Nanobody mutations against a bacterial DUF3168 domain-containing protein

The starting design is a 119-residue nanobody that sits across a loop and neighbouring helices of its target, a bacterial DUF3168 domain-containing protein. All structures and effects described here come from computation, not from experiment.

Target sequence: MNPKLAKWETRLHKLVREIDHHLENRYGDVWPLHPSRPKRGAAANPQYDGLFRVTAAFSAGYGSHLGPGYIVQIEIVTLSKVPADIREKIEQEAVDMLRAGLPEAFPGRELSVERDGPVFKIFGDLSID

Starting design: EVQLVESGGGLVQPGRSLTLSCAASGFIPSLPLEGWYRQAPGKQRELVAAIPGGILIYADSVKGRFTISRDNAKNSIYLQMNSLRPEDTALYYCARRVRDSSGGRKIYWGQGTQVTVSS

This is the structural model for those sequences.
């Protein structure tokens, strides 16, 4: 893997874990955890435990009008019905944190974050020199 | 040690109003989650209203009828319940969460206050 790309992904995954921790800290006790989901603290990576699963992965963008970029998914892992407006507020809180952290994760890059169907995409200047 | 005391429950006719209150005994420097939950006979406890980090969350079944609020001077939260219906009959619990000294989270629950809406 290109060393610059490896640094970007390391910093992006750190940012995503910070977002996951923040959401869990604020909202993690509001709804019951899905019965099959380990309690917060059971896994080293917070995407595998607790109420929230926040992940990021690269996508080539086939079938998406936004093209290639990093797909960010924010899942509330519960059997409870979460009202749509509350889900959107939680997602916006996470996206705001993501946007704030992008300059450190991708130094010198002009990037945007937008909804792409059920997920969010980080896209823009992702060229490797 | 923190104790939560709920009050304001009772028997009321449909369409009437009640105000529930939850006062904390002891000093609580920070409460990141504050909410009301209810449990009807034979059902699981469910969220009614909560204020995680200042964001108001209501169950769909109570939106427009119930209002959660807090009084910092009294270290208390309230649930204003208007237009009560028989399906609101339940034992209502106050829940408040603090972060303990180890960074863990501890949820405190009240004893519950009964609300009965006669049909």
């Amino acid at each position: 893997m290109n060393p610059k790309l490896a640094k970007w992904e390391t910093r992006l995954h750190k940012l995503v874990r910070e977002i996951d921790h923040h959401l869990e800290n604020r909202y993690g006790d509001v709804w019951p955890l899905h019965p099959s989901r380990p309690k917060r603290g059971a896994a080293a990576n917070p995407q595998y435990d607790g109420l929230f699963r926040v992940t990021a992965a690269f996508s080539a963008g086939y079938g998406s009008h936004l093209g290639p970029g990093y797909i960010v998914q924010i899942e509330i892992v519960t059997l409870s019905k979460v009202p749509a407006d509350i889900r959107e507020k939680i997602e916006q809180e996470a996206v705001d944190m993501l946007r704030a952290g992008l300059p450190e994760a991708f130094p010198g890059r002009e990037l945007s974050v937008e909804r792409d169907g059920p997920v969010f995409k980080i896209f823009g200047d992702l060229s490797i020199d | 040690e923190v104790q939560l005391v709920e009050s304001g429950g009772g028997l009321v006719q449909p369409g009437r109003s009640l105000t529930l209150s939850c006062a904390a005994s002891g000093f609580i420097p920070s409460l990141p989650l504050e909410g009301w939950y209810r449990q009807a006979p034979g059902k699981q406890r469910e969220l009614v209203a909560a204020i995680p980090g200042g964001i108001l969350i209501y169950a769909d079944s109570v939106k427009g009828r119930f209002t959660i609020s807090r009084d910092n001077a009294k270290n208390s939260i309230y649930l204003q319940m208007n237009s009560l219906r028989p399906e609101d009959t339940a034992l209502y619990y106050c829940a408040r969460r603090v972060r303990d000294s180890s960074g863990g989270r501890k949820i405190y629950w009240g004893q519950g206050t009964q609300v009965t809406v006669s049909s």

Numbering runs sequentially along each chain and follows no antibody scheme. The binder's CDR3 meets target E24, N25 and D29, largely through arginines, while CDR1 also touches D29. CDR2 lies against target R26, Y27, V30, W31 and I86. In the binder's framework, Y37 hydrogen-bonds to the backbone of target V30, and K63 forms a salt bridge with target D85. Each step mutates the parent sequence, meaning the best binder design so far, and is compared with it.

1. Q: Binder I55 in CDR2 rests on target Y27, and I107 in CDR3 on target D29. What do I55Y and I107R do together? A: They are predicted to weaken binding greatly, and the parent sequence stays. The variant cannot be placed reliably, so contacts offer no explanation and neither mutation can be singled out.

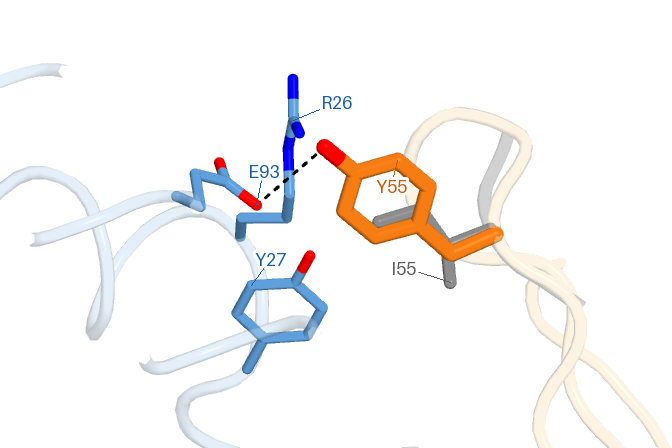
I55Y near target R26, Y27 and E93, with the old side chain gray, the new one orange and target residues blue. In every panel, a dashed line is a polar contact in that particular model; the text follows the consensus of the predictions, so the two can differ.

2. Q: Binder G54 in CDR2 has no consistent contact with the target. How does G54D fare? A: It is predicted to be neutral and is not kept. The aspartate finds no partner either, which probably explains the tolerance, although binder R105 loses its hydrogen bond to the backbone of target E24.

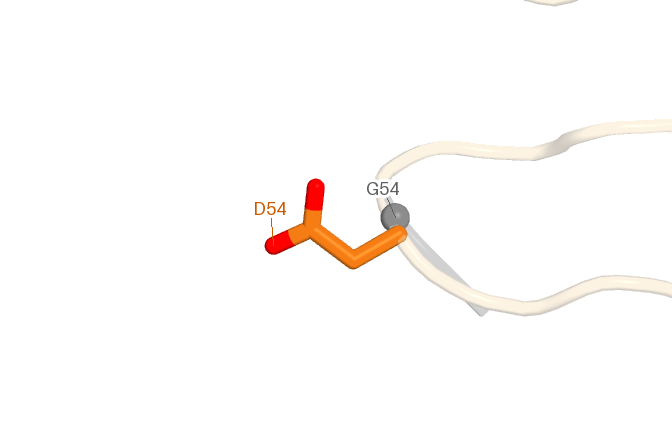
G54D, with no target residue close enough to be drawn.

3. Q: Binder L33 in CDR1 touches target D29, and I55 touches target Y27. What follows from L33M and I55L? A: The variant outperforms in silico and becomes the parent sequence. Both residues keep their partners, and the backbones of binder P52 and G53 gain hydrogen bonds to target R26. Reshaped nonpolar side chains may let CDR2 settle more closely, though the credit cannot be divided.

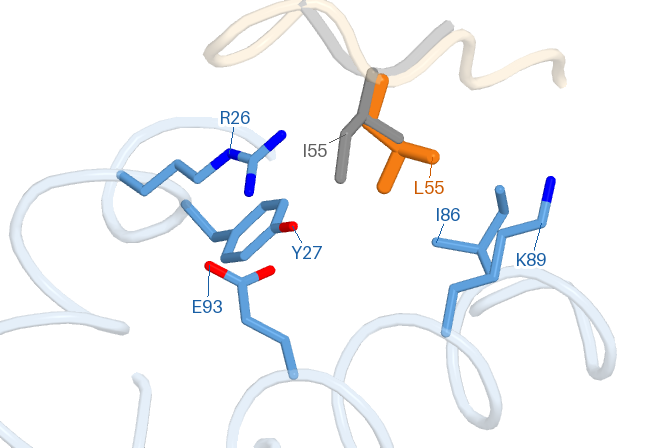
I55L among target R26, Y27, I86, K89 and E93.

4. Q: Binder I57 in CDR2 nestles against target W31 and I86. Binder R105 in CDR3 forms salt bridges with target E24 and D29 and bonds to the E24 backbone. What about I57R with R105G? A: The pair is predicted to be strongly deleterious and is dropped. No dependable arrangement emerges. Plausibly, a charge suits the hydrophobic patch poorly, while glycine gives up the attraction to the acidic residues.

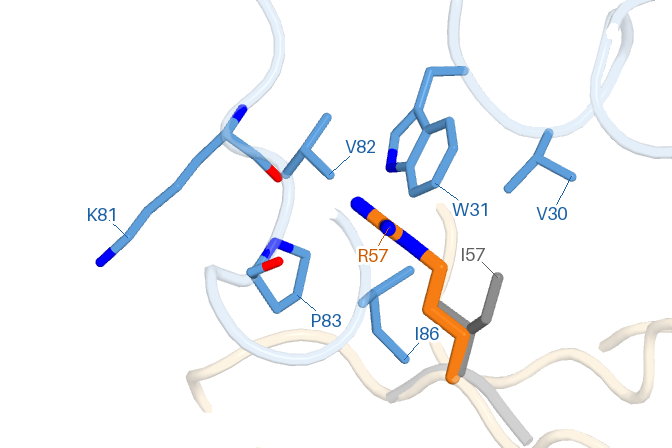
I57R laid onto the parent's pose, with target V30, W31, K81, V82, P83 and I86.

5. Q: Binder L55 lies on target Y27, and R105 pairs with target E24 and D29. How do L55N and R105P compare? A: The variant underperforms in silico and is set aside. N55 hydrogen-bonds to Y27 and binder R97 gains a bond to the E24 backbone, but P105 has no lasting contact. The new bonds apparently do not repay the lost packing and salt bridges, and proline may also constrain the loop.

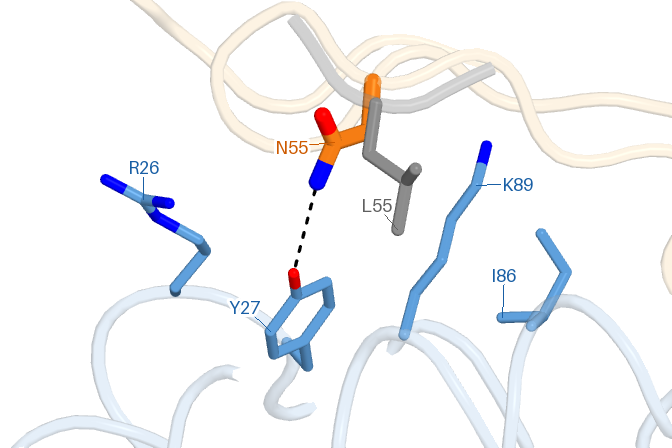
L55N beside target R26, Y27, I86 and K89.

6. Q: With binder I57 on target W31 and I86, and R105 on target E24 and D29, what is the effect of I57V and R105T? A: The variant is far less likely to bind, by the model, so the parent sequence stands. Its position on the target is uncertain. Valine may underfill the hydrophobic patch, but the simultaneous loss of arginine prevents a firm assignment.

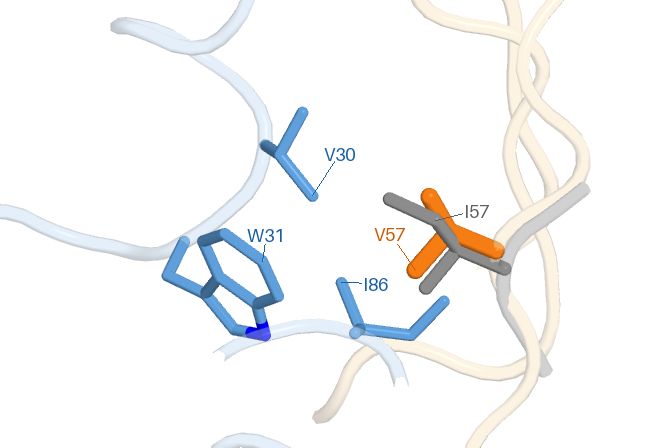
I57V with target V30, W31 and I86.

7. Q: The backbone of binder G53 bonds to target R26, while R105 engages target E24 and D29. What comes of G53Y and R105S? A: They are predicted to weaken binding and are not retained. Y53 leans on R26, but binder P52 loses its backbone bond to that residue, and S105 holds nothing consistently. These losses probably outweigh the added packing.

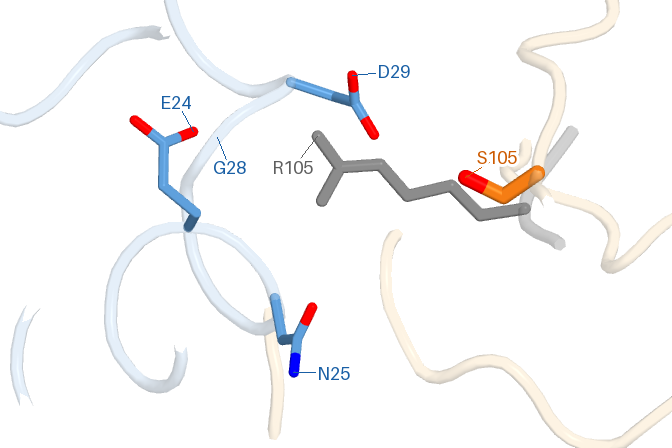
R105S near target E24, N25, G28 and D29.

8. Q: Binder P52 sits against target R26, Y27 and V30. Binder R97 in CDR3 bonds to the target N25 backbone and forms a salt bridge with D29. How do P52D and R97S fare? A: They underperform by a wide margin in silico and are discarded. There is no trustworthy complex to inspect. Losing either proline's nonpolar ring or arginine's reach and charge could be responsible.

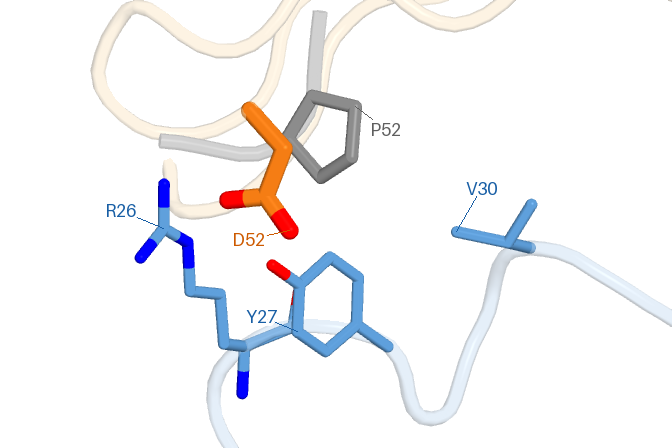
P52D beside target R26, Y27 and V30.

9. Q: Binder L55 contacts target Y27, and its neighbour L56 only grazes target I86. What do L55R and L56I change? A: They are predicted to be neutral, leaving the parent sequence in place. I56 remains peripheral, and binder I57 gains contact with Y27. R55 lies along target Y27 and K89, hydrogen-bonds to Y27 and forms a salt bridge with target E93. It also approaches the positive target R26, and that repulsion may cancel the gains.

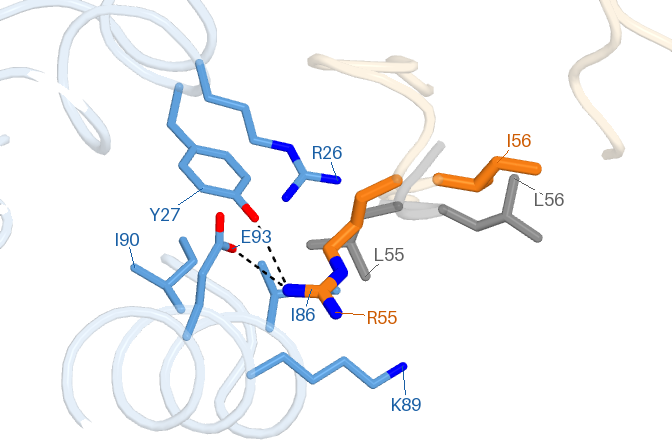
L55R and L56I among target R26, Y27, I86, K89, I90 and E93.

10. Q: Binder I107 presses against target D29. What does I107H do alone? A: It is predicted to be deleterious and is not adopted. Histidine only brushes D29, suggesting that a branched aliphatic side chain fits here better than a flat, more polar ring.

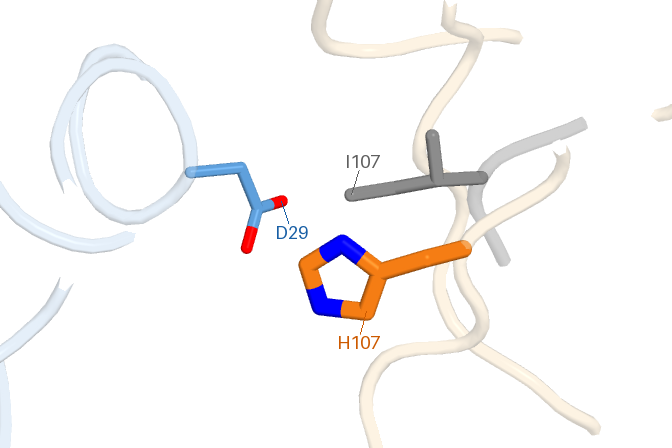
I107H next to target D29.

11. Q: Binder P52 contacts target R26, Y27 and V30, and I57 contacts target W31 and I86. What happens with P52Q and I57F? A: By the model, the variant is much less likely to bind, and it is dropped. Its placement is unresolved. Both replacements are larger and might crowd a close fit, but their effects cannot be separated.

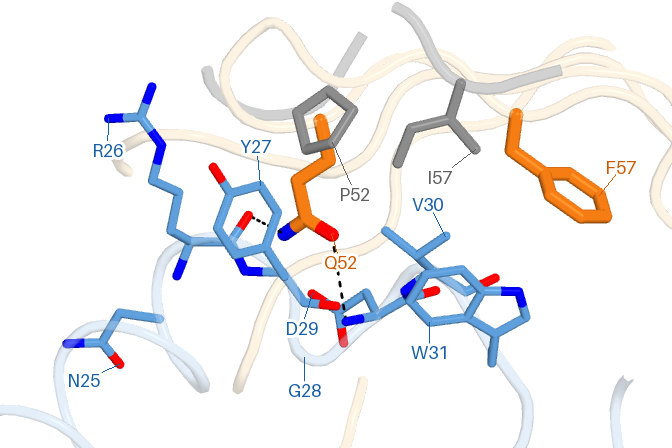
P52Q and I57F with the target stretch from N25 to W31.

12. Q: Binder R105 has salt bridges to target E24 and D29 and a bond to the E24 backbone. How does R105Y fare? A: It is predicted to strengthen binding and joins the parent sequence. Y105 lies against target N25 and hydrogen-bonds to it. Binder R97 adds bonds to the backbones of target E24 and G28, plus packing against G28. Charge at 105 thus seems dispensable when the replacement supplies contacts of its own, as proline and serine do not.

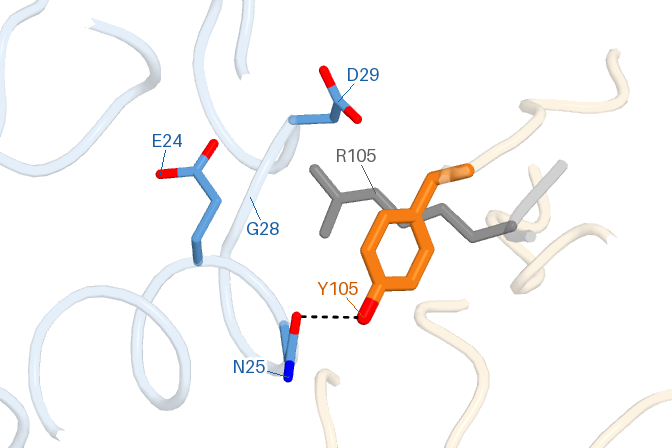
R105Y near target E24, N25, G28 and D29.

13. Q: Binder I57 meets target W31 and I86, and Y105 now meets target N25. What results from I57M and Y105S? A: The pair is predicted to weaken binding sharply and is rejected. No reliable structure results. Serine presumably forfeits the ring's packing, and flexible methionine may fit less snugly than isoleucine.

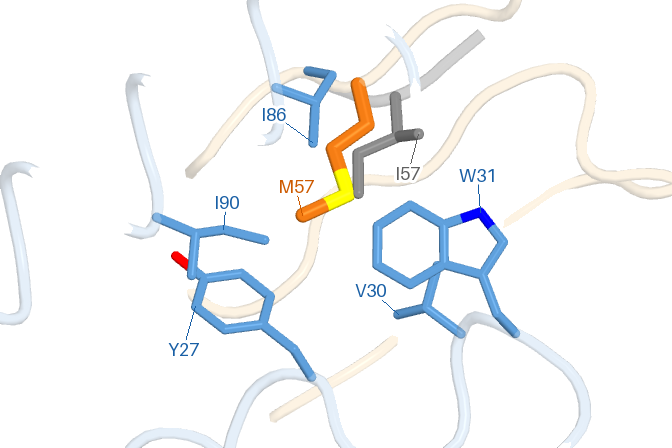
I57M among target Y27, V30, W31, I86 and I90.

14. Q: Binder M33 now rests on target V30, while R97 bonds to the target backbone at E24, N25 and G28 and pairs with D29. What about M33I and R97Q? A: They are predicted to be highly deleterious, and the parent sequence is unchanged. The binder has no convincing placement. Shorter, uncharged glutamine probably cannot sustain arginine's network, although M33I may contribute.

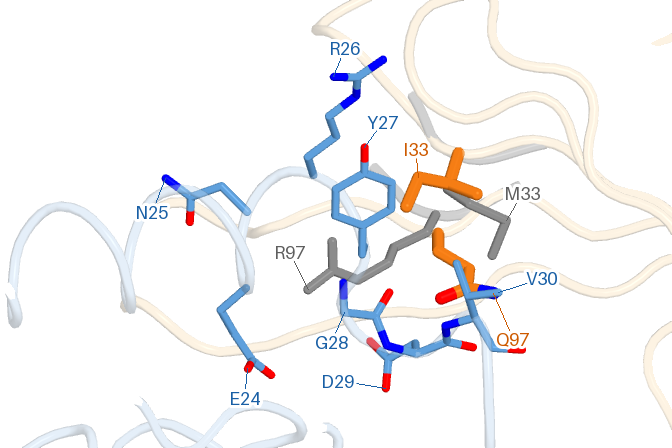
R97Q and M33I laid onto the parent's pose, with target E24 through V30.

15. Q: Binder I28 in CDR1 has no regular target partner, and the G53 backbone bonds to target R26. What do I28T and G53D bring? A: The variant is more likely to bind, by the model, and both mutations are carried forward. T28 also lacks a partner, while D53 keeps the backbone bond and adds packing against R26. An acidic group near arginine makes G53D the likelier contributor, but no salt bridge appears and it is not tested alone.

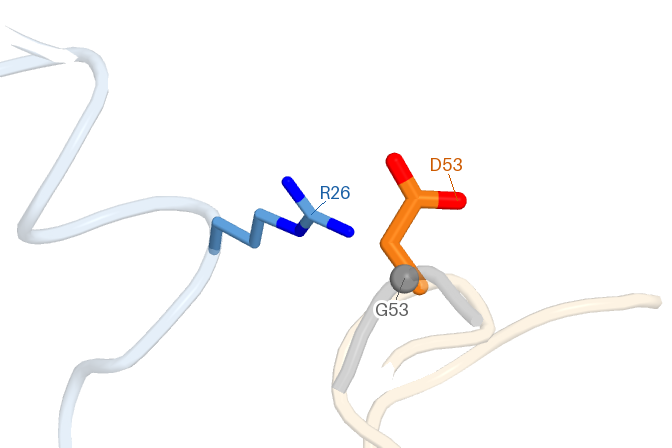
G53D beside target R26.

16. Q: In CDR1, binder P32 makes no persistent contact, and M33 touches target V30. How do P32T and M33F compare? A: They are predicted to be beneficial and enter the parent sequence. T32 skims target N25 and R26, while F33 covers both D29 and V30. Target V30 also gains contact with binder framework residue L47 and loses it with binder P52. The broad aromatic ring may fill the space over this loop more completely.

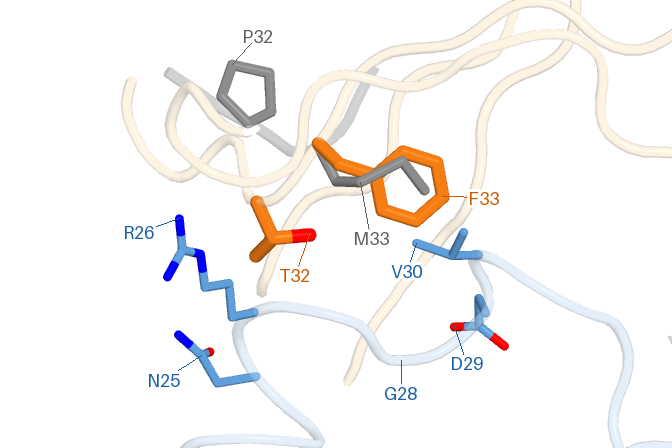
M33F and P32T with target N25, R26, G28, D29 and V30.

17. Q: Binder F33 spans target D29 and V30. What does F33L do? A: It underperforms in silico, so phenylalanine stays. L33 reaches only V30, which trades its contact with binder L47 for binder P52. Binder D53 gains a salt bridge with target R26, apparently too little to compensate. This isolated change supports a contribution from the ring itself.

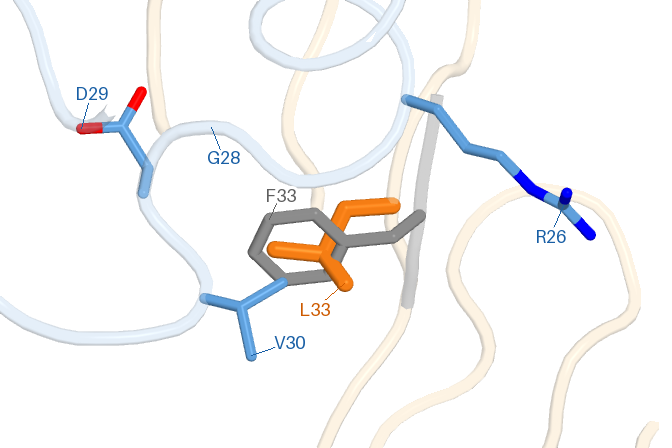
F33L near target R26, G28, D29 and V30.

The best design overall comes from step 16 and carries I28T, P32T, L33F, G53D, I55L and R105Y relative to the start. It far outperforms the starting design in silico, and its interface is predicted with confidence.

Final design: EVQLVESGGGLVQPGRSLTLSCAASGFTPSLTFEGWYRQAPGKQRELVAAIPDGLLIYADSVKGRFTISRDNAKNSIYLQMNSLRPEDTALYYCARRVRDSSGGYKIYWGQGTQVTVSS

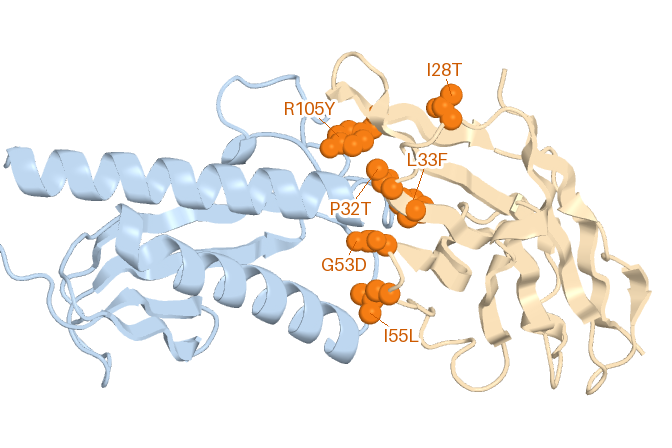
The whole final complex, with the target pale blue, the binder pale orange and side chains that differ from the start as orange spheres.

The predictions favor a binder that grips the target stretch from E24 to W31 with both hydrogen bonds and close packing. In CDR3, that means arginine at 97 for the target backbone and D29, tyrosine at 105 for target N25, and isoleucine at 107 against D29. In CDR1, phenylalanine at 33 is preferred to leucine over target D29 and V30. In CDR2, the favored set is proline at 52 and aspartate at 53 against target R26, leucine at 55 on target Y27, and isoleucine at 57 among target Y27, W31 and I86. Binder Y37, L47, D60, K63 and R99 also make contacts but are untested.

The predictions disfavor histidine at 107 and, in paired mutations, small residues or proline at 105. Every variant that replaces P52, I57 or R97 fares far worse, so these are best preserved, though none is changed alone. Extra hydrogen bonds or salt bridges do not ensure stronger predicted binding, particularly when they come with lost packing or a nearby like charge.